# Mutations in a minibinder against a bacterial nucleotidyltransferase

The target is a nucleotidyltransferase from Bacteria candidate phyla.

Target sequence: MVKDKLRIKDILNSIHNIGVFLEGKYYEDLEGSMLLKSAVMAQLMIIGEAAKNVSEKTKEKYEDIEWKKASSMRDILIHEYFGVEWEIVWDTIKEDLPILEAKLQEIYEETSNDKD

Starting binder sequence: ENFFFPAIGSNELITEEEMRELVRLVFANLGEERVEAAYEAIMDYFKKNKDLGDITWGEFFQYLFEHYQDWLEEQ

The predicted pose of the binder on its target:
């Protein structure tokens, strides 16, 4: 539980960081910047690693969260055959991460209130 | 594990200023003191092993990500 809460916080922090990196930016800004690509890639890999390491007990308790989709973000980024499809990464950030964030934020607040 | 990151443009060179900025963005949640400590450790590694002018984005990203957990776990 303590480790899972930390892993959830890591995911939430990384989603927030991506939002900050891309604030006021468009796909073309991401596509044209090695710095932004690298920063976003690092945060997505952090999300995937943390999601992979969440315990099976927690994943079973919160089955409405797509844990496998979250953990596969690392795999999306390292597919060696074709490289990273940055349009797909952009769509994931805009469409999937806000959903994951909302669900995880609810869980994180629930466990924090229990401990405060 | 040793994964390649071809999407990072592994042959393009990274400048020292870009290295510093990437470290700051990757470790955005750690505070300035810990970011600086991580950056100094990373630069010490590269100075011992490479000419800083010959480092590619792929090499820097690979090293940074491989050691990311080490820097987060230092107390």

All structures and binding effects described here are computed, and none is measured.

1. The first round mutates the starting binder, the initial reference, with A7M and F61W, and predicted affinity falls. M7 reaches target M34, K37, M41 and W86, but its loop neighbour I8 loses M34 and M41, so the methionine may merely displace existing packing. In helix 3, W61 gains a hydrogen bond to target S38 while giving up the phenylalanine's contacts with M41 and M45. Both mutations are dropped.

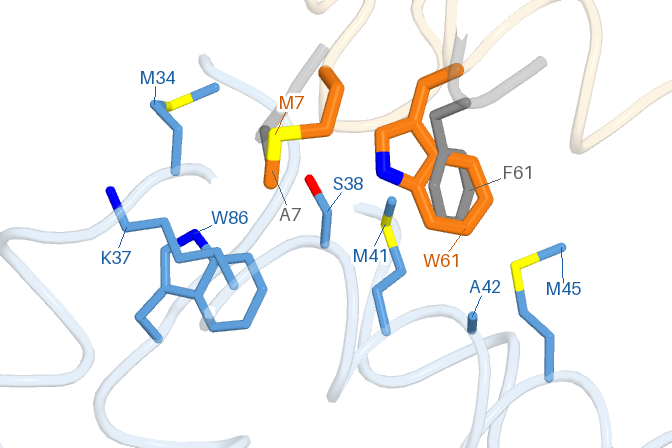
F61W and A7M near target M34, S38, M41 and M45, with old side chains in gray, new ones in orange and target residues in blue. In every panel, a dashed line is a polar contact in that particular model; the text follows the consensus of the predictions, so the two can differ.

2. A7I with E12Y is predicted to be strongly deleterious. In the reference, both loop positions are peripheral, with A7 grazing target V84 and W86 and E12 grazing M34. The variant cannot be placed reliably on the target, and those marginal contacts do not explain why.

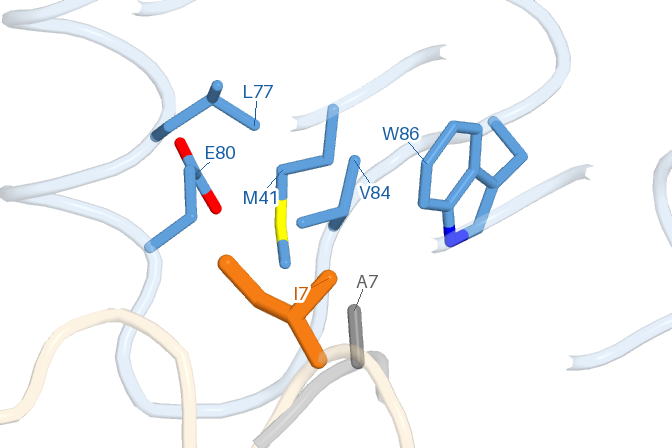
A7I beside target M41, V84 and W86.

3. With I8T and L25A, the binder is predicted to bind far more weakly. No dependable binding mode emerges. I8 normally rests on target M34 and M41, and L25, in helix 1, on F21, L35 and A39. Both mutations remove nonpolar surface, a plausible cause, although their shares cannot be separated.

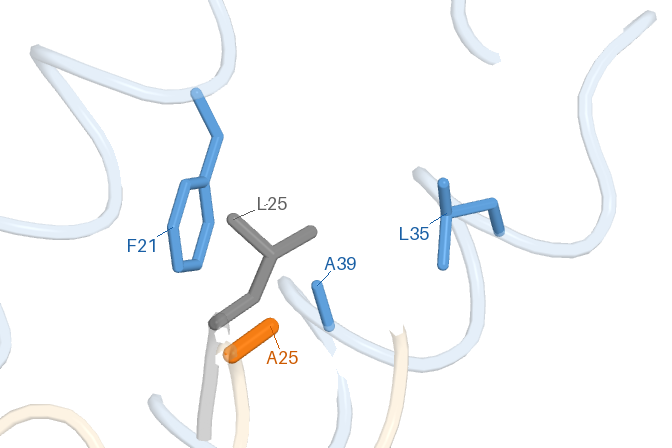
L25A facing target F21, L35 and A39.

4. Predicted affinity falls sharply with E12Q and L25F. Q12 skims target M34 as the glutamate does, and F25 keeps the leucine's packing partners and its backbone hydrogen bond to target Q43. A rigid ring may fit less well than leucine, but the contacts reveal no cause.

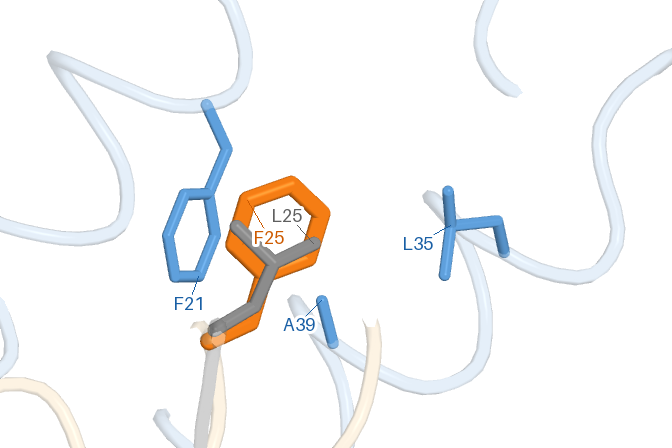
L25F against target F21, L35 and A39.

5. The pair I8L and E18T is predicted to destabilize the complex severely. The model finds no convincing arrangement of the two chains. E18, in helix 1, only brushes target L35, whereas I8 lies against M34 and M41. Altered branching at position 8 or threonine's poor helix propensity could be responsible.

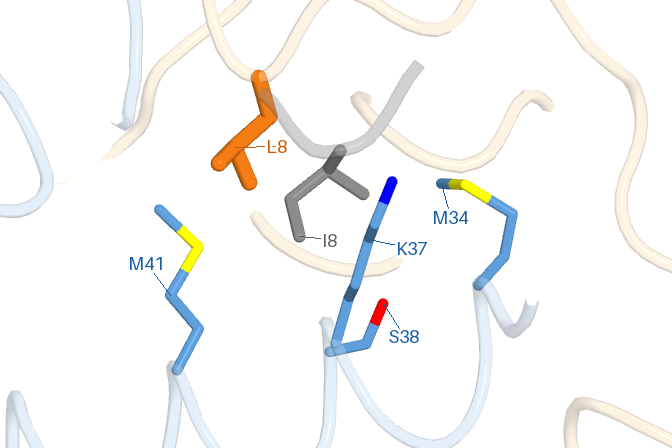
I8L, with the variant laid onto the earlier design's pose, near target M34, K37, S38 and M41.

6. E1K and A7L together are predicted to be neutral, so the starting design remains the reference. Position 1 has no lasting contact with either charge, and L7 merely grazes target V84. Neither side chain adds appreciably to the interface.

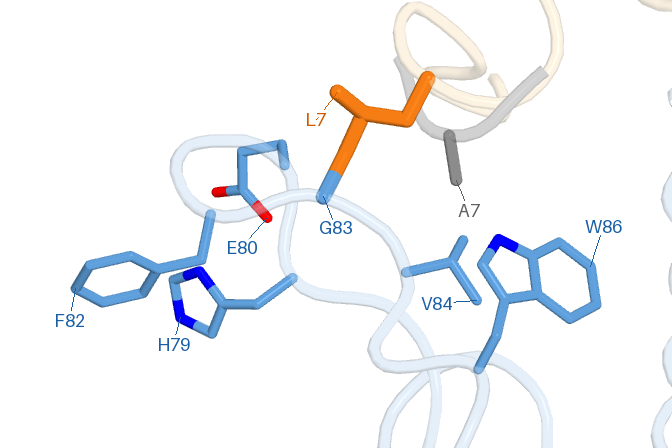
A7L near target E80, V84 and W86.

7. Combining A7R and I8Y raises predicted affinity, and this variant becomes the reference. Y8 retains the isoleucine's packing on target M34 and M41 and adds S38, hydrogen bonding to both its side chain and its backbone. Tyrosine suits such a site, offering a ring to the methionines and a hydroxyl to the serine. Binder E12 also settles against M34. R7 only brushes target Y81, so Y8 is the likelier contributor, though it is not tested alone.

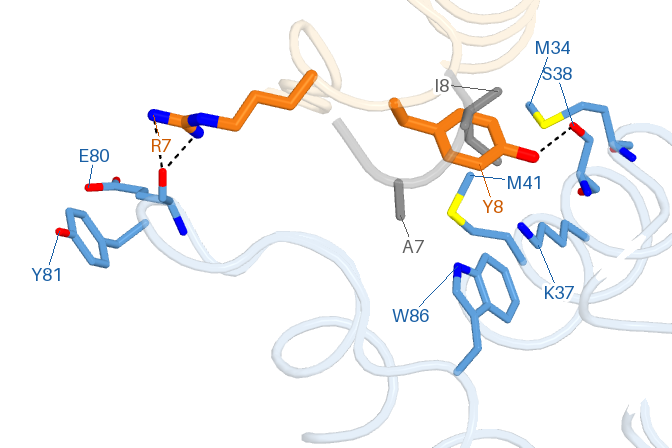
I8Y and A7R among target M34, S38, M41 and Y81.

8. Predicted affinity is essentially unchanged by E12N and A28V, and neither is kept. The shorter N12 largely withdraws from target M34, while V28, in the loop after helix 1, gains packing against target N17. These changes may cancel, or both may matter little.

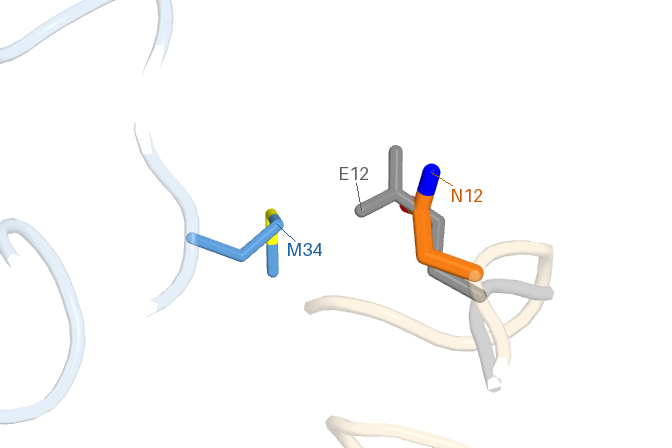
E12N next to target M34.

9. A binder carrying F3R and E12Y is predicted to bind more weakly. F3, in the N-terminal loop, lies on target M45 in the reference, but R3 finds no stable partner. Y12 preserves the contact with target M34. The likelier cost is therefore the exchange of a nonpolar ring for a charge beside methionine.

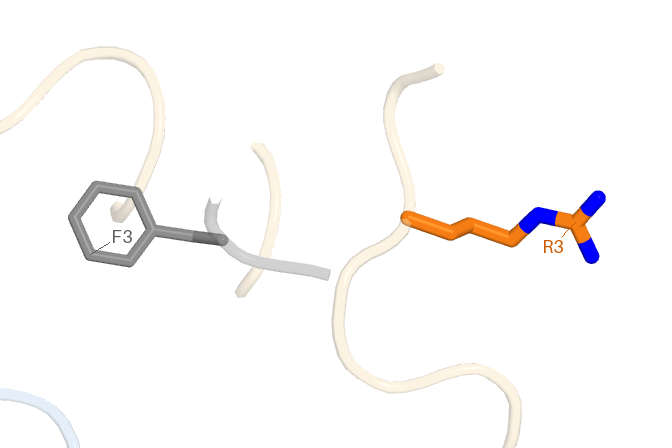
F3R, with the old binder laid onto the new pose and no target residue close enough to be drawn.

10. Y8K with L25V brings a steep fall in predicted affinity. The complex has no well-defined geometry. Lysine cannot reproduce the tyrosine's ring and hydroxyl at target M34, S38 and M41, and valine has less reach than leucine toward F21, L35 and A39. Either change could account for the loss.

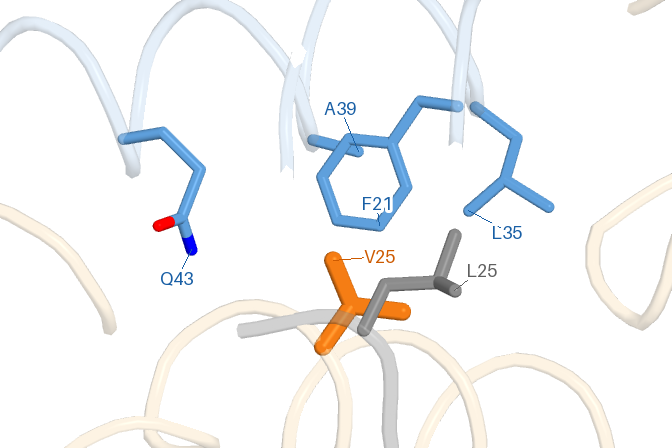
L25V near target F21, L35, A39 and Q43.

11. The mutations L25F and W57F are predicted to be deleterious. F25 again keeps the leucine's contacts. In helix 3, the smaller F57 still meets target M34 and L35 but no longer reaches S38, which may be part of the cost. New packing between binder R7 and target Y81 does not rescue the variant.

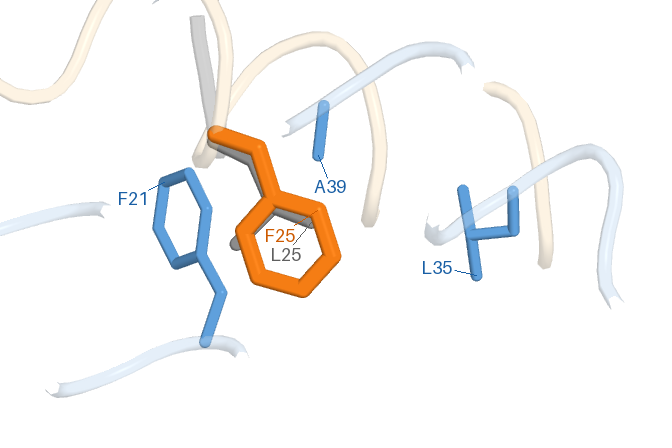
L25F beside target F21, L35 and A39.

12. Introducing W57Y and F61Y is predicted to destabilize the complex. Y57 retains the tryptophan's partners, while Y61 loses target M45 and forms a hydrogen bond to the backbone of A42. Elsewhere, binder R7 gains a hydrogen bond to the backbone of target Y81, and binder N29 loses one to N17. As in round 1, a hydrogen-bonding ring at position 61 comes at the expense of M45, suggesting that phenylalanine better suits this largely nonpolar surface.

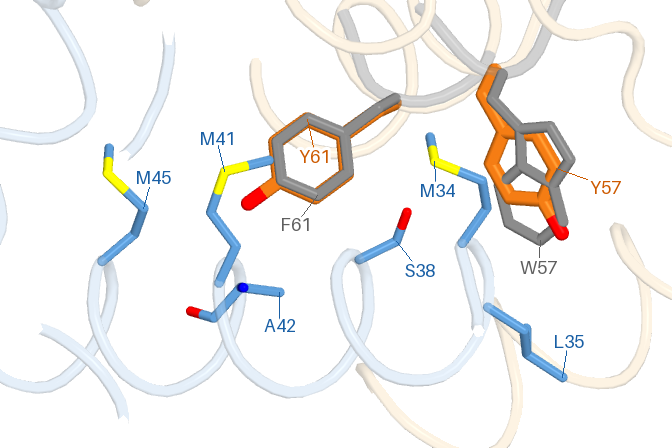
F61Y and W57Y over target M34, L35, S38, A42 and M45.

13. For E1M with E18R, the predicted effect is neutral and the reference stands. M1 loses only a glancing approach to target R74, and R18 skims L35 as the glutamate does. Both positions appear too peripheral for their charge to matter much.

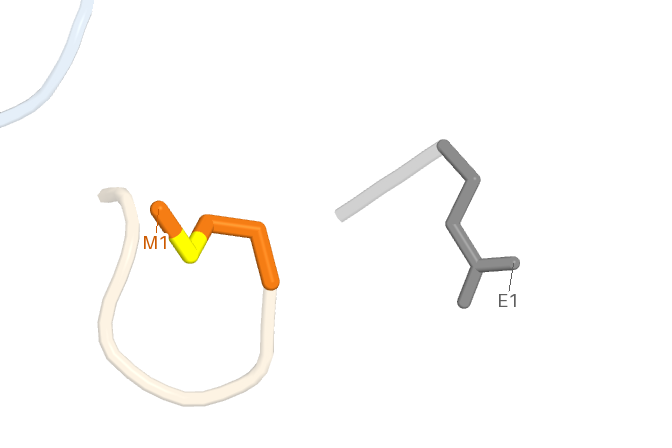
E1M, with the old binder laid onto the new pose and no target residue near enough to be shown.

14. With R7N and F65M, the binder is predicted to bind more tightly, and both mutations enter the reference. N7 trades a faint contact with target Y81 for one with E80. M65, in helix 3, keeps the phenylalanine's packing on target A42 and M45 but loses I46. A flexible methionine may fit this helical surface more comfortably, although the contacts alone do not explain the gain.

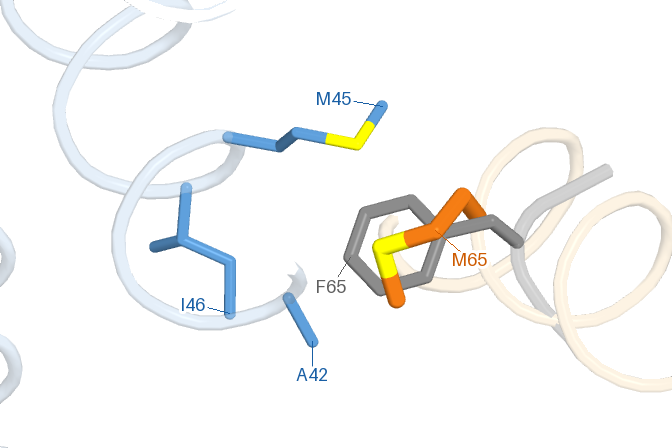
F65M against target A42, M45 and I46.

15. F5L and E18R leave predicted affinity about the same and are not retained. In the N-terminal loop, F5 lies on target M45 and I78, whereas L5 scarcely reaches I78. R18 again only skims target L35. The lack of a penalty suggests that this design depends little on the ring at position 5.

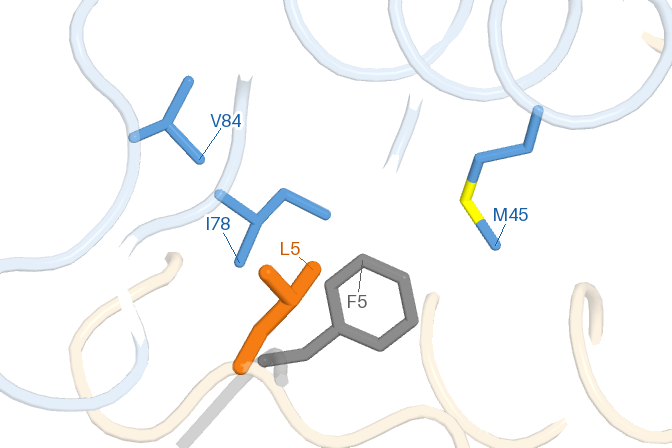
F5L near target M45, I78 and V84.

16. N7R together with Q69F is predicted to be beneficial and gives the new reference. In helix 3, Q69 hardly reaches target E49, but F69 covers M45, I46 and E49, extending nonpolar packing along the target helix. The restored R7 lies against target Y81 and hydrogen bonds to its backbone, and binder Y8 adds a contact with K37. Both mutations plausibly help, and the gain comes despite binder E1 approaching the similarly charged target E49.

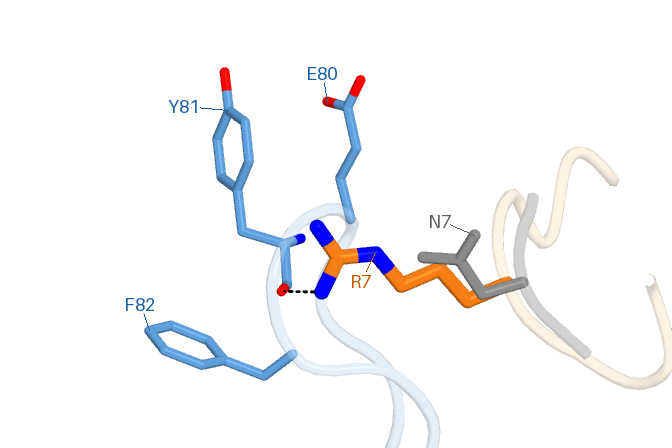
N7R beside target E80, Y81 and F82.

17. Predicted affinity falls when G9K and W57F are introduced. F57 loses target S38, as in round 11, and K9 gives up the glycine's slight contact with M34. Binder F5 also leaves target M45, and R7 loses its hydrogen bond to Y81. Replacing the flexible glycine may reshape the loop, but its effect cannot be separated from that of the smaller ring.

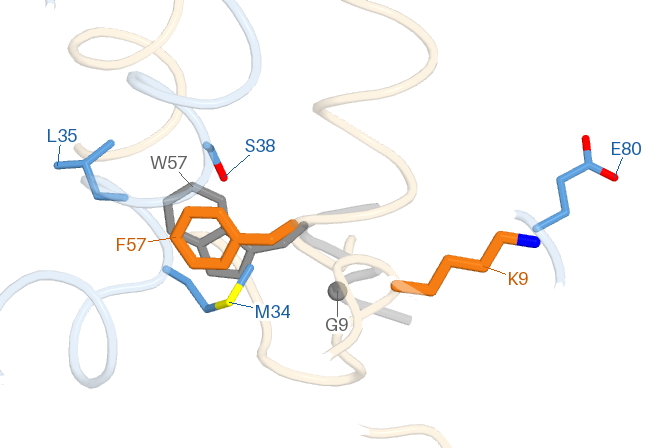
W57F and G9K with target M34, L35, S38 and E80.

18. Y8W and F69W yield a binder that is predicted to bind more weakly. W8 keeps a hydrogen bond to the side chain of target S38 but loses the one to its backbone, along with packing on K37 and W86. W69 no longer covers target M45. Binder F3 and E12 also lose their packing, and R7 its hydrogen bond, suggesting that the bulkier rings disturb the surrounding fit.

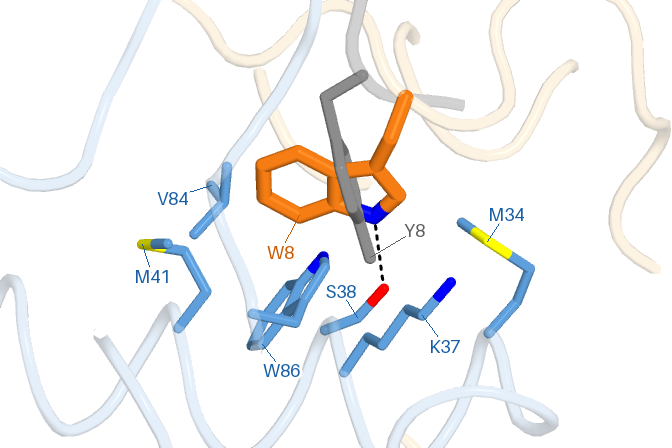
Y8W among target M34, K37, S38, M41 and W86.

The best design is the reference from round 16, which differs from the start by A7R, I8Y, F65M and Q69F. It is predicted to bind far more tightly than the starting binder, with a confidently modelled interface.

Final binder sequence: ENFFFPRYGSNELITEEEMRELVRLVFANLGEERVEAAYEAIMDYFKKNKDLGDITWGEFFQYLMEHYFDWLEEQ

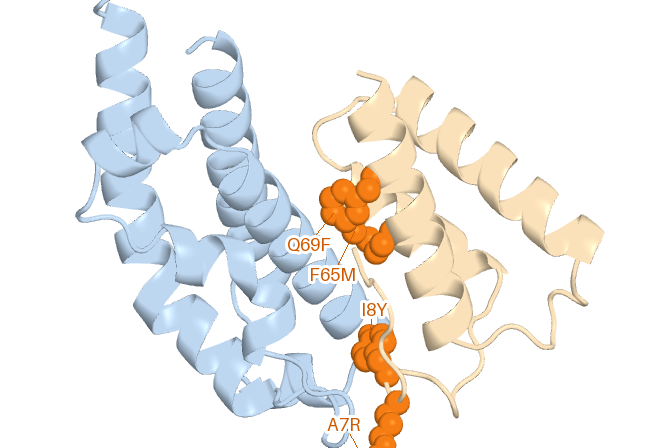
The final complex, with the target in pale blue, the binder in pale orange and side chains that differ from the start as orange spheres.

The predictions favor a binder that covers the largely nonpolar target helix from M34 to I46 with closely fitted side chains. Because every round changes a pair of residues, preferences at single positions remain inferences. In the binder's N-terminal loop, tyrosine is favored at position 8, where it combines packing on target M34 and M41 with hydrogen bonds to S38. F3 supplies a ring for target M45, and R7 can engage Y81, although asparagine is also accommodated there. In helix 1, leucine is favored at position 25, against target F21, L35 and A39. Helix 3 does best with tryptophan at 57 over target M34, L35 and S38, followed by phenylalanine at 61, methionine at 65 and phenylalanine at 69, which surround target M45.

The predictions argue against smaller or aromatic replacements for binder L25, smaller rings at 57, hydrogen-bonding rings at 61, arginine at 3, lysine at 9 and tryptophans at 8 and 69 together. Binder positions 1 and 18 tolerate charge reversal, and position 5 accepts leucine. Across the interface, the models favor fit over bulk, with hydrogen bonds added where they leave the nonpolar packing intact.